The target is an acyl carrier protein from Bdellovibrionota.

Target sequence: MVQEELISKINVTLSEEFELPIEKLTSEAHLVDDLGLDSLDAVDMLVHIEDELGMKLDVEKVQHARTLGDIYKLIGEVSSDSN

Starting antibody Fv, numbered sequentially along each chain: VH: QVQLVESGGGVVQPGRSLRLSCAASGFTSSGQPMHWVRQAPGKGLEWVAIISRDGDRKYYADSVKGRFTISRDNSKNTLHLQMNSLRAEDTAIYYCAREMYDEDGGLRFPLIAVWGQGTTVTVSS VL: QSVLTQPPSVSEAPRQRVTISCSGSSSNIELLLVNWYQQFPGKAPKLLIYYTSDRASGVSDRFSGSKSGTSASLAISGLQSEDEAYYYCAAIFRYSNLTVFGGGTKLTVL

The two are predicted to dock like this:
């Protein structure tokens, strides 16, 4: 499915760029509390995801993300709208 | 009642060093990235440096890269700026600043929200 | 070389509306998020608007912010004499972890 393929690409990217174990990368994982990310990681995460998936994310929506699932949802919305 | 208080400013000759400190009270600084921002006399604000919440990642303005070092001690709730090889153009009020606390625990882009009152550095012969 | 351009000054009569612009280079830079700060002479800056349009705690609804592409605006309606101050925009650019401040705008209430 397109959704599962997007999630897999995102998780590989995050695992590689932030040295996070792939098993921690779940929809329920809190970006700050569980994954230890902060505002500096937010910019890097945005850039890496956009580069890997060839898309631009709405930064005003990204800034409200709490969990990795919130990121997956935003990416799904952009993928749907590009059709 | 959040407060940031800077100290360590003074008058020094070019080429000398100064170390600025910032003490945080009313909250712990360990949960947020912190910044230094400066303002030369009669001029605008210039961002200087940022340090991550754990202190491991640091970024600097090109004008100070290689000469200034930002650091933090989370056990003491303090932020520091080591300024080496000072130049006349480093003359400014230096503000310690903290990013906005996010009550929801969300990931935010950098956002300077809380400012100290500043400490003055004058570099002149 | 300022990456963010603000007019050096703006002025307007009491109770009127004024807009302060903040522009990035259209050829190279897309503004990610824009914040606005108020600074009275001799005082530290104070956050007014964050994430383009959200008001900081305690900020009057006379202050509003917006963004379009590489440009952002701070609007102040119902101008009062206590609004006389310097106003700075600050932004994060896509592909940068660096905060950049605009040059500042002096607001005079006539």
């Amino acid at each position: 499915m397109v959704q599962e393929e997007l999630i897999s690409k995102i998780n590989v990217t995050l695992s590689e760029e932030f040295e996070l174990p792939i098993e921690k990368l779940t929809s329920e994982a809190h970006l700050v509390d569980d994954l230890g990310l902060d505002s500096l990681d937010a910019v890097d995460m945005l850039v890496h995801i956009e580069d890997e998936l060839g898309m631009k994310l709405d930064v005003e929506k990204v800034q409200h993300a709490r969990t990795l699932g919130d990121i997956y949802k935003l990416i799904g919305e952009v993928s749907s709208d590009s059709n | 009642q959040v407060q940031l208080v800077e100290s360590g400013g003074g008058v020094v000759q070019p080429g000398r060093s100064l170390r600025l400190s910032c003490a945080a009270s009313g909250f712990t600084s360990s949960g947020q990235p912190m910044h230094w921002v400066r303002q030369a006399p009669g001029k605008g604000l210039e961002w200087v440096a940022i340090i991550s919440r754990d202190g491991d990642r640091k970024y600097y303005a090109d004008s100070v890269k290689g000469r200034f070092t930002i650091s933090r001690d989370n056990s003491k709730n303090t932020l520091h700026l080591q300024m080496n090889s000072l130049r006349a153009e480093d003359t400014a009020i230096y503000y310690c600043a903290r990013e906005m606390y996010d009550e929801d625990g969300g990931l935010r882009f950098p956002l300077i929200a809380v400012w100290g009152q500043g400490t003055t550095v004058t570099v002149s012969s | 070389q300022s990456v963010l351009t603000q007019p050096p000054s703006v002025s307007e009569a009491p109770r009127q509306r004024v807009t302060i612009s903040c522009s990035g280079s259209s050829s190279n830079i897309e503004l990610l998020l824009v914040n606005w700060y108020q600074q009275f002479p001799g005082k530290a800056p104070k956050l007014l608007i964050y994430y383009t349009s959200d008001r900081a705690s305690g900020v009057s609804d006379r202050f509003s912010g917006s963004k379009s592409g590489t440009s952002a605006s701070l609007a102040i309606s119902g101008l009062q004499s206590e609004d006389e101050a310097y106003y700075y925009c600050a932004a994060i650019f896509r592909y940068s972890n660096l905060t950049v401040f605009g040059g500042g705008t002096k607001l005079t209430v006539l």

All structures and outcomes here are computational predictions, judged at the binding interface rather than measured.

The first mutant changes heavy-chain arginine 108 to leucine, light-chain arginine 94 to lysine and light-chain asparagine 97 to glutamine. By the model, it is about as likely to bind as the starting design. Heavy-chain position 108 only grazes the target either way. The lysine keeps the salt bridge to the target's Glu50, and the glutamine keeps the hydrogen bond to its Asp44, so the main polar contacts survive. The starting design remains the current lead.

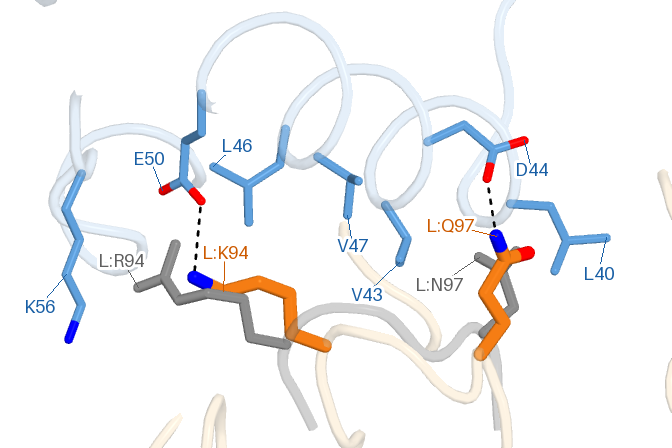
Light-chain arginine 94 to lysine and asparagine 97 to glutamine near target Asp44, Glu50 and Lys56, with old side chains gray, new ones orange and target residues blue. Here and below, any dashes link polar atoms that lie close in one sampled model; the text goes by what most predictions agree on, which may be fewer bonds.

Light-chain asparagine 97 to histidine, in CDR-L3, makes binding more likely in the model. Like asparagine, histidine rests against the target's Leu40 and Val43 and hydrogen-bonds to Asp44. The new contacts appear nearby: light-chain Arg94 bonds to the backbone of target Leu57, and light-chain Tyr95 to target Glu50. The ring may help seat the loop. This mutant becomes the current lead.

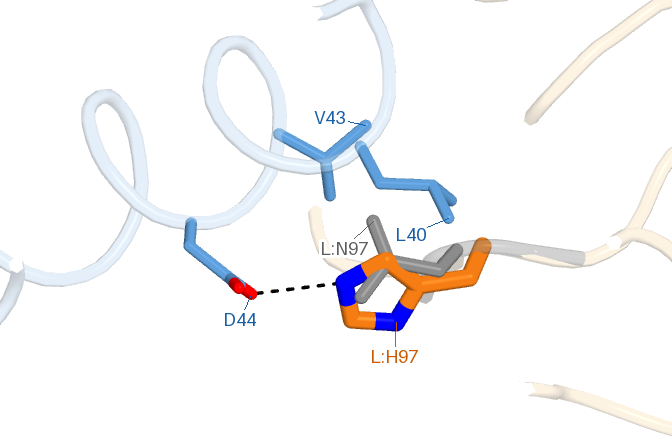
Light-chain asparagine 97 to histidine, with target Leu40, Val43 and Asp44.

Heavy-chain aspartate 104 to glutamate, in CDR-H3, leaves the modelled likelihood of binding essentially unchanged. The longer side chain adds a salt bridge to the target's Arg66 while the backbone hydrogen bond persists, but light-chain Arg94 loses its bond to target Leu57. An added charge pair need not bring a net gain, and the mutation is dropped.

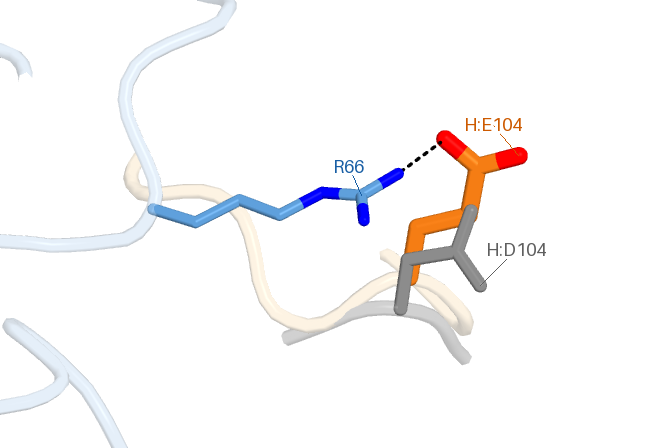
Heavy-chain aspartate 104 to glutamate, with target Arg66.

The next mutant combines heavy-chain arginine 57 to leucine, heavy-chain leucine 107 to tyrosine and light-chain leucine 33 to isoleucine. The model finds it less likely to bind. The new leucine cannot form arginine's salt bridges to the target's Asp41 and Asp44. The tyrosine reaches target Met45 and Val62 but leaves Val32, Leu37 and Asp38, and the isoleucine loses target Glu60. Any of these could contribute, and none is kept.

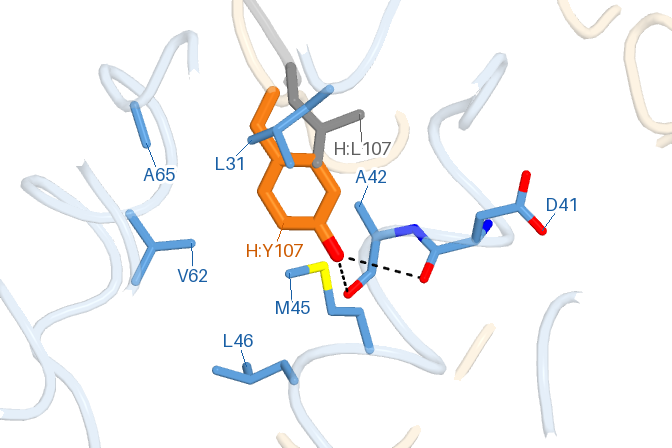
Heavy-chain leucine 107 to tyrosine among target Leu31, Ala42, Met45, Val62 and Ala65.

Heavy-chain proline 33 to leucine and arginine 53 to lysine come with light-chain leucine 33 to phenylalanine and tyrosine 95 to serine. Binding becomes less likely, by the model. The new leucine adds contact with the target's Leu40, but the lysine loses hold of Asp38 and the phenylalanine touches only Val59. Serine appears too short to replace tyrosine, which lay against target Val47 and hydrogen-bonded to Glu50. The current lead stands.

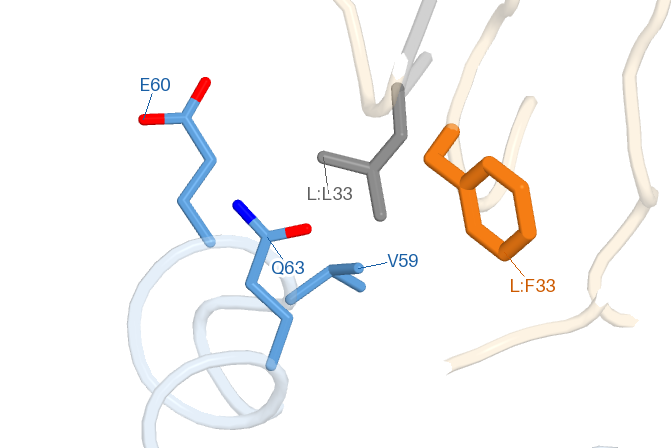
Light-chain leucine 33 to phenylalanine, with target Val59, Glu60 and Gln63.

Heavy-chain glycine 106 to arginine and arginine 108 to threonine are paired with light-chain leucine 33 to phenylalanine and threonine 52 to asparagine. This mutant is more likely to bind, according to the model. The arginine lies along the target's His64 and Arg66, which glycine had no side chain to reach, and the asparagine adds a hydrogen bond to target Glu60. The threonine stays peripheral. Phenylalanine now covers target Val59, Glu60 and Gln63, as leucine did, so its fit seems to depend on its neighbours. The credit cannot be divided, and all four mutations enter the current lead.

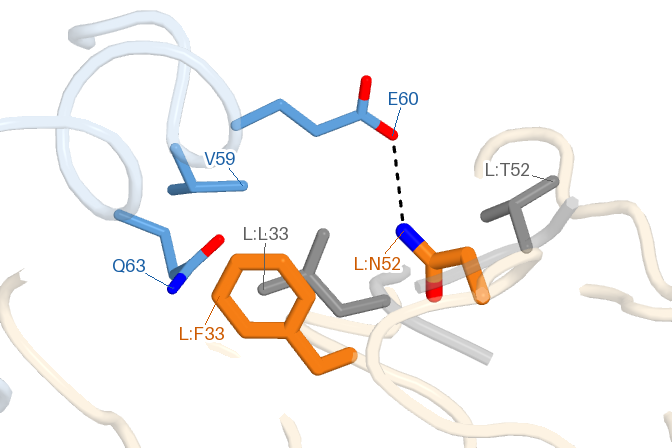
Light-chain leucine 33 to phenylalanine and threonine 52 to asparagine, with target Val59, Glu60 and Gln63.

Changing heavy-chain leucine 107 to alanine, threonine 108 to histidine and proline 110 to threonine lowers the predicted likelihood of binding. Alanine keeps the backbone hydrogen bond to the target's Ala65 but gives up leucine's contact with Leu31 and Ala42. The histidine meets target Ser39, while the new threonine loses proline's contact with Val43. CDR-H3 probably buries less nonpolar surface, and the mutant is discarded.

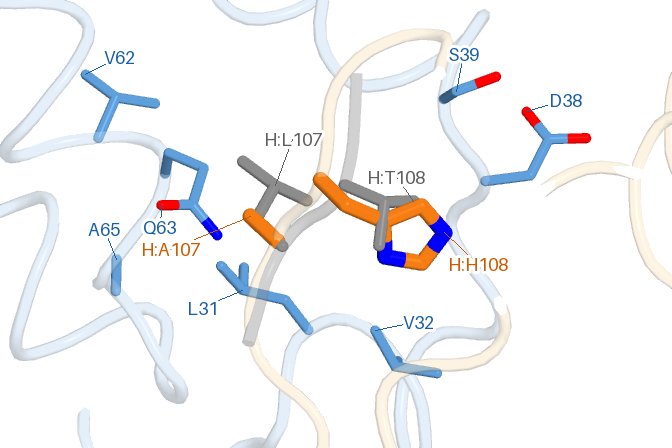
Heavy-chain leucine 107 to alanine and threonine 108 to histidine, with target Leu31, Ser39 and Ala65.

Next come heavy-chain isoleucine 51 to serine, heavy-chain phenylalanine 109 to tryptophan and light-chain histidine 97 to phenylalanine. The model rates this combination less likely to bind than the current lead, which stays. The serine replaces a marginal contact. Tryptophan additionally reaches the target's Leu46, but heavy-chain Leu107 loses its backbone bond to target Ala65, perhaps because the bigger ring shifts the loop. The new phenylalanine has no polar group to bond with target Asp44.

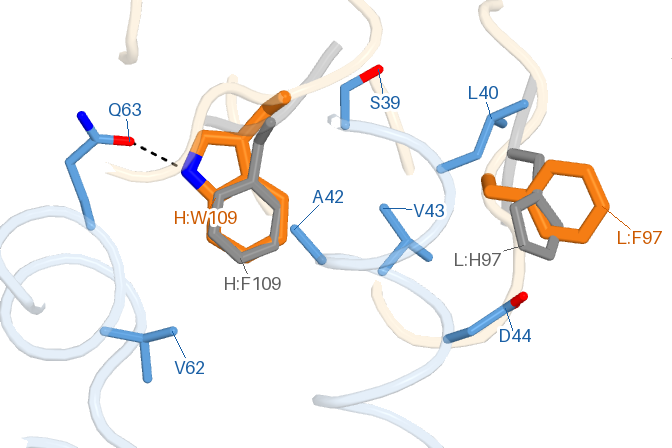
Heavy-chain phenylalanine 109 to tryptophan and light-chain histidine 97 to phenylalanine, with target Leu40, Val43, Asp44 and Val62.

With heavy-chain serine 52 to arginine, heavy-chain leucine 107 to tyrosine and light-chain tyrosine 95 to tryptophan, modelled binding is far less likely. The arginine gains a salt bridge to the target's Asp41, and the new tyrosine reaches Met45 and Val62. However, tryptophan makes no lasting contact, abandoning target Val47 and Glu50, and light-chain Asn52 loses target Glu60. These bulkier residues may disturb the overall fit, and none is retained.

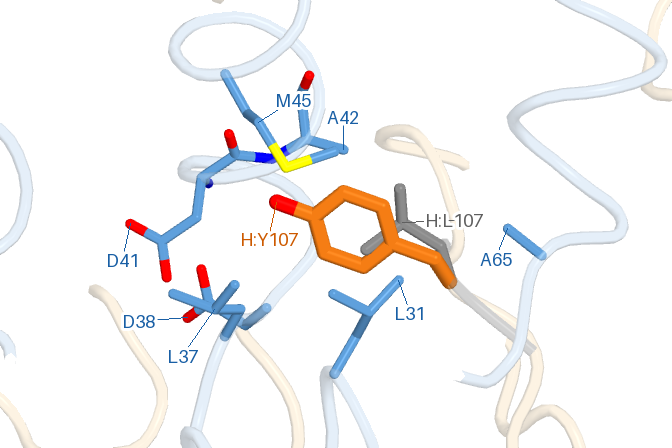
Heavy-chain leucine 107 to tyrosine, with target Leu31, Ala42, Met45 and Ala65.

Heavy-chain aspartate 104 to lysine makes binding neither more nor less likely in the model. The backbone hydrogen bond to the target's Arg66 survives the charge reversal. Together with the glutamate result, this suggests that the side chain matters little here. The current lead keeps aspartate.

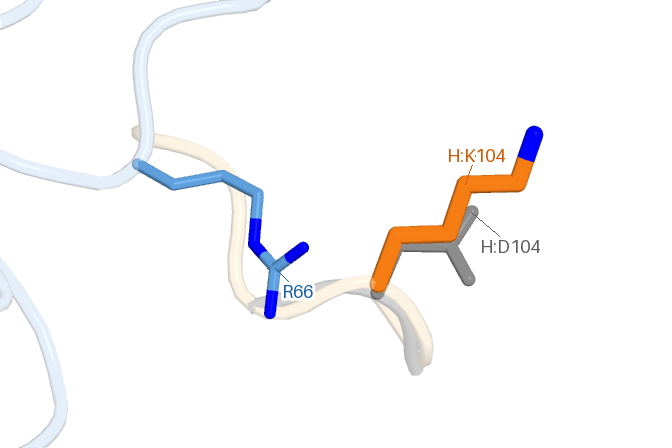
Heavy-chain aspartate 104 to lysine, with target Arg66.

Heavy-chain arginine 53 to lysine and tyrosine 101 to aspartate join light-chain glutamate 30 to aspartate. By the model, the result is more likely to bind. The lysine, which lost contact in an earlier combination, here holds the target's Asp38 and adds a hydrogen bond to the backbone of Gly36. Light-chain Asp30 forms a salt bridge with target Lys56, which glutamate only brushed in the current lead. Heavy-chain Asp101 stays off the target, though neighbouring Asp102 now meets target Val32. The gain belongs to the set, which becomes the current lead.

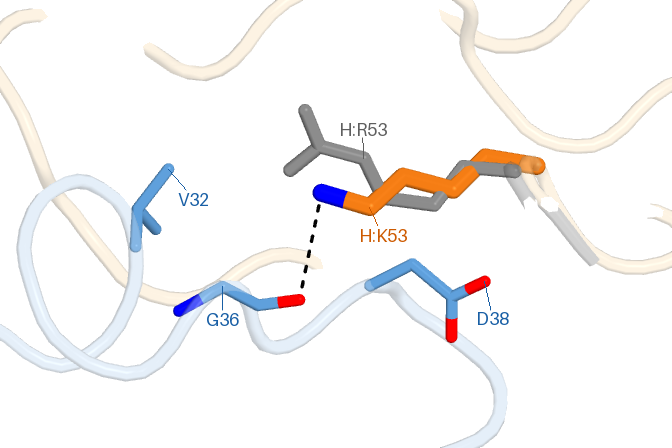
Heavy-chain arginine 53 to lysine, with target Val32, Gly36 and Asp38.

Another mutant takes heavy-chain lysine 53 to arginine, arginine 106 to lysine and threonine 108 to arginine, plus light-chain tyrosine 95 to asparagine. Its predicted chance of binding falls. The swaps at heavy-chain positions 106 and 108 preserve their contacts, but the bond to the target's Gly36 disappears. Asparagine scarcely reaches target Val47 and misses Glu50, and heavy-chain Leu107 slips from target Leu37 and Gln63. These losses plausibly explain the drop, and the current lead is unchanged.

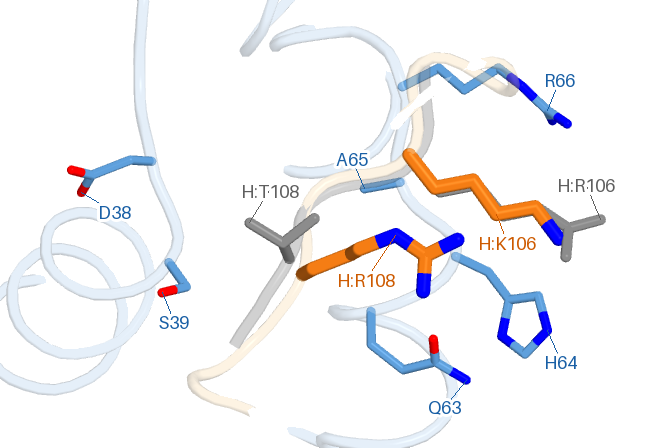
Heavy-chain arginine 106 to lysine and threonine 108 to arginine, with target Ser39, His64 and Arg66.

Heavy-chain arginine 57 to methionine, in CDR-H2, yields a mutant about as likely to bind, by the model. Methionine still leans on the target's Leu40 but forfeits the salt bridges to Asp41 and Asp44, while heavy-chain Thr108 gains a bond to the backbone of target Ser39. The bridges seem dispensable, possibly because water competes for the charges. Arginine stays.

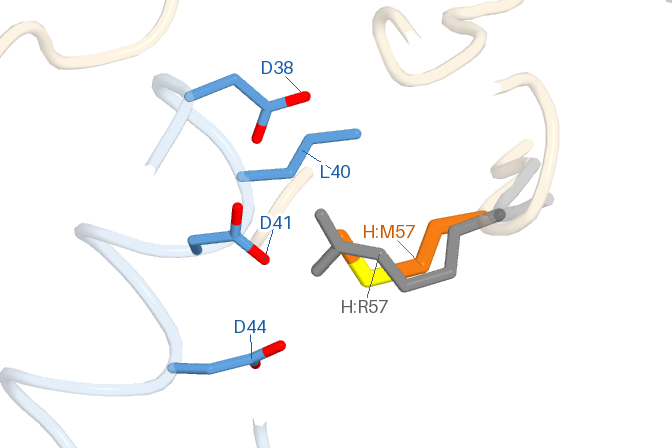
Heavy-chain arginine 57 to methionine, with target Leu40, Asp41 and Asp44.

Heavy-chain glutamate 99 to asparagine and aspartate 102 to leucine accompany light-chain leucine 32 to arginine and tyrosine 95 to asparagine. The model makes this mutant much less likely to bind. Heavy-chain Asn99 preserves the hydrogen bond to the target's Ser39, but the new leucine loses Val32. The arginine reaches target Glu50, though it puts a charge beside nonpolar Leu46 and Val59, which may be costly. Tyrosine's grip on target Val47 and Glu50 is again lost. Nothing is carried forward.

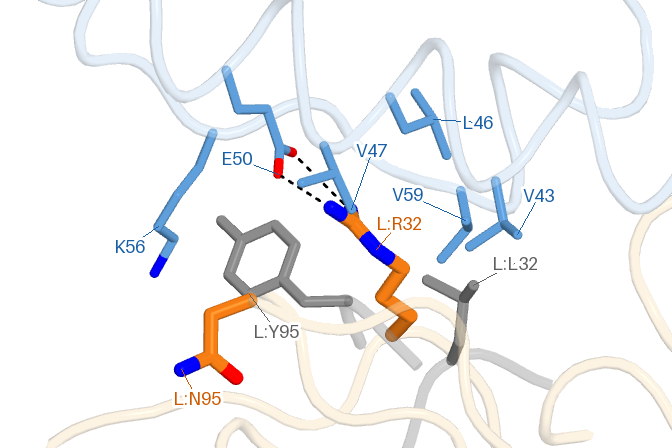
Light-chain leucine 32 to arginine and tyrosine 95 to asparagine, with target Leu46, Val47, Glu50 and Val59.

Heavy-chain arginine 57 to leucine, leucine 107 to phenylalanine and phenylalanine 109 to aspartate are tried with light-chain isoleucine 92 to valine. Predicted binding is far less likely. Heavy-chain Asp109 retains only the target's Val43, leaving Ala42, Val62 and Gln63, and a charge probably suits this largely nonpolar patch poorly. Heavy-chain Phe107 keeps leucine's side-chain contacts but loses the backbone bonds to target Gln63 and Ala65. The arginine's salt bridges also go, and the valine is marginal. The current lead holds.

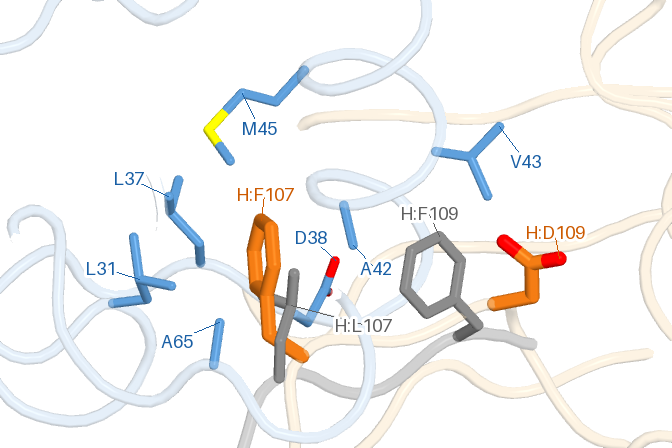
Heavy-chain leucine 107 to phenylalanine and phenylalanine 109 to aspartate, with target Leu31, Ala42, Val43 and Ala65.

Heavy-chain glutamate 99 to aspartate, aspartate 104 to glutamate and threonine 108 to glycine, together with light-chain phenylalanine 93 to aspartate, give a mutant less likely to bind in the model. The shorter heavy-chain Asp99 loses the hydrogen bond to the target's Ser39, and heavy-chain Glu104 lacks the salt bridge to target Arg66 that aspartate now makes. Glycine gains a backbone bond to target Gln63 but may loosen the loop. Light-chain position 93 stays out of contact. With no single cause clear, the set is dropped.

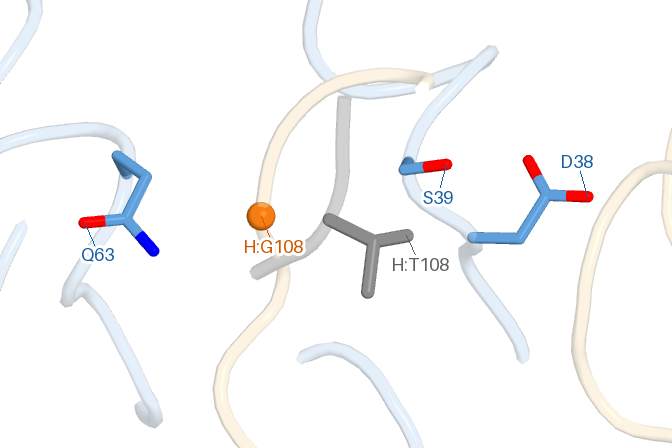
Heavy-chain threonine 108 to glycine, with target Asp38, Ser39 and Gln63.

Heavy-chain phenylalanine 109 to histidine reduces the likelihood of binding, by the model. Histidine still touches the target's Ala42 and Val43 and makes a backbone hydrogen bond to Gln63, but no longer rests against Val62 or Gln63. As the only mutation, it is good evidence that this patch prefers phenylalanine's nonpolar ring to a smaller, polar one. Phenylalanine stays.

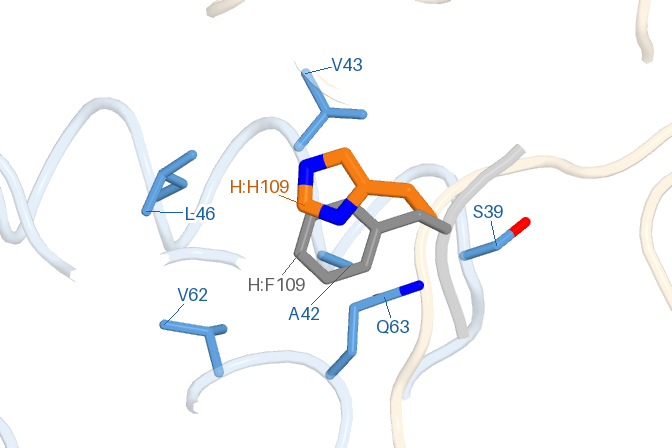
Heavy-chain phenylalanine 109 to histidine, with target Ala42, Val43, Val62 and Gln63.

After heavy-chain arginine 57 to glutamine, the modelled chance of binding is much the same. Glutamine maintains contact with the target's Leu40 and trades the salt bridges for a hydrogen bond to Asp41. As with methionine, a positive charge appears optional, and the current lead is retained.

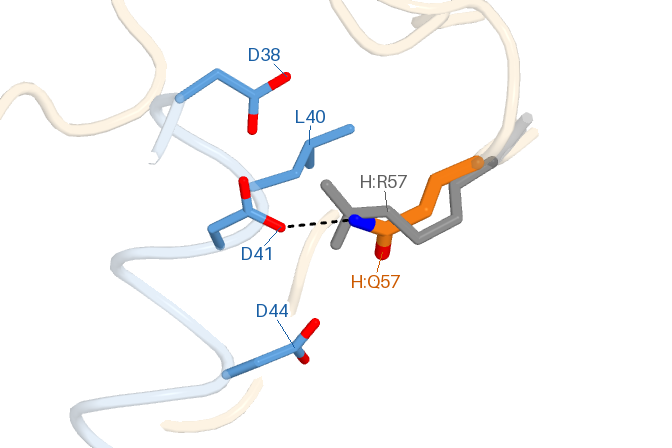
Heavy-chain arginine 57 to glutamine, with target Leu40, Asp41 and Asp44.

The best design overall carries heavy-chain Lys53, Asp101, Arg106 and Thr108, and light-chain Asp30, Phe33, Asn52 and His97. By the model, it is far more likely to bind than the starting design, and its interface is predicted with confidence.

Final sequence: VH: QVQLVESGGGVVQPGRSLRLSCAASGFTSSGQPMHWVRQAPGKGLEWVAIISKDGDRKYYADSVKGRFTISRDNSKNTLHLQMNSLRAEDTAIYYCAREMDDEDGRLTFPLIAVWGQGTTVTVSS VL: QSVLTQPPSVSEAPRQRVTISCSGSSSNIDLLFVNWYQQFPGKAPKLLIYYNSDRASGVSDRFSGSKSGTSASLAISGLQSEDEAYYYCAAIFRYSHLTVFGGGTKLTVL

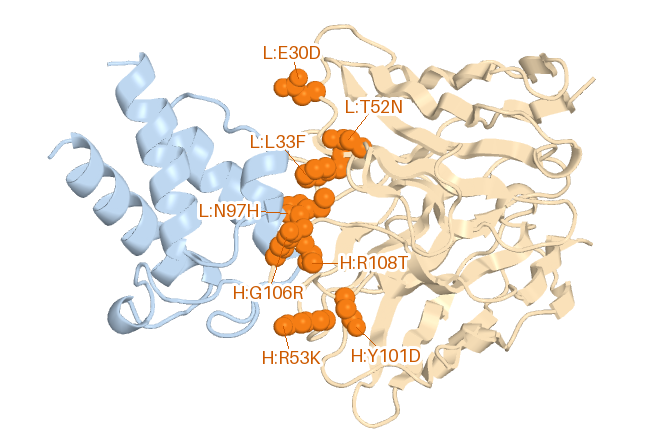
The final complex, with the target pale blue, the binder pale orange and side chains that differ from the start as orange spheres.

The predictions favor a nonpolar centre in CDR-H3. Heavy-chain Phe109 covers the target's Ala42, Val43 and Val62, beside heavy-chain Pro110. Heavy-chain Leu107 fits against target Leu31, Leu37 and Met45, with backbone bonds to Gln63 and Ala65. On the light chain, the preference is for rings that also hydrogen-bond: His97 at target Asp44, and Tyr95 at target Val47 and Glu50.

Around that centre, the favored residues arrived in groups, so their individual worth is uncertain. They include heavy-chain Lys53 at target Gly36, heavy-chain Arg106 along target His64 and Arg66, light-chain Asp30 at target Lys56 and light-chain Asn52 at target Glu60. Heavy-chain positions 57 and 104 tolerate changes of charge.

The clearest thing to avoid, by the model, is a polar replacement for heavy-chain Phe109. Mutants that resized heavy-chain Leu107, replaced light-chain Tyr95 or put a charge at light-chain position 32 also fared worse, though always alongside other mutations. The predictions favor preserving close nonpolar fit and backbone hydrogen bonds over simply adding salt bridges.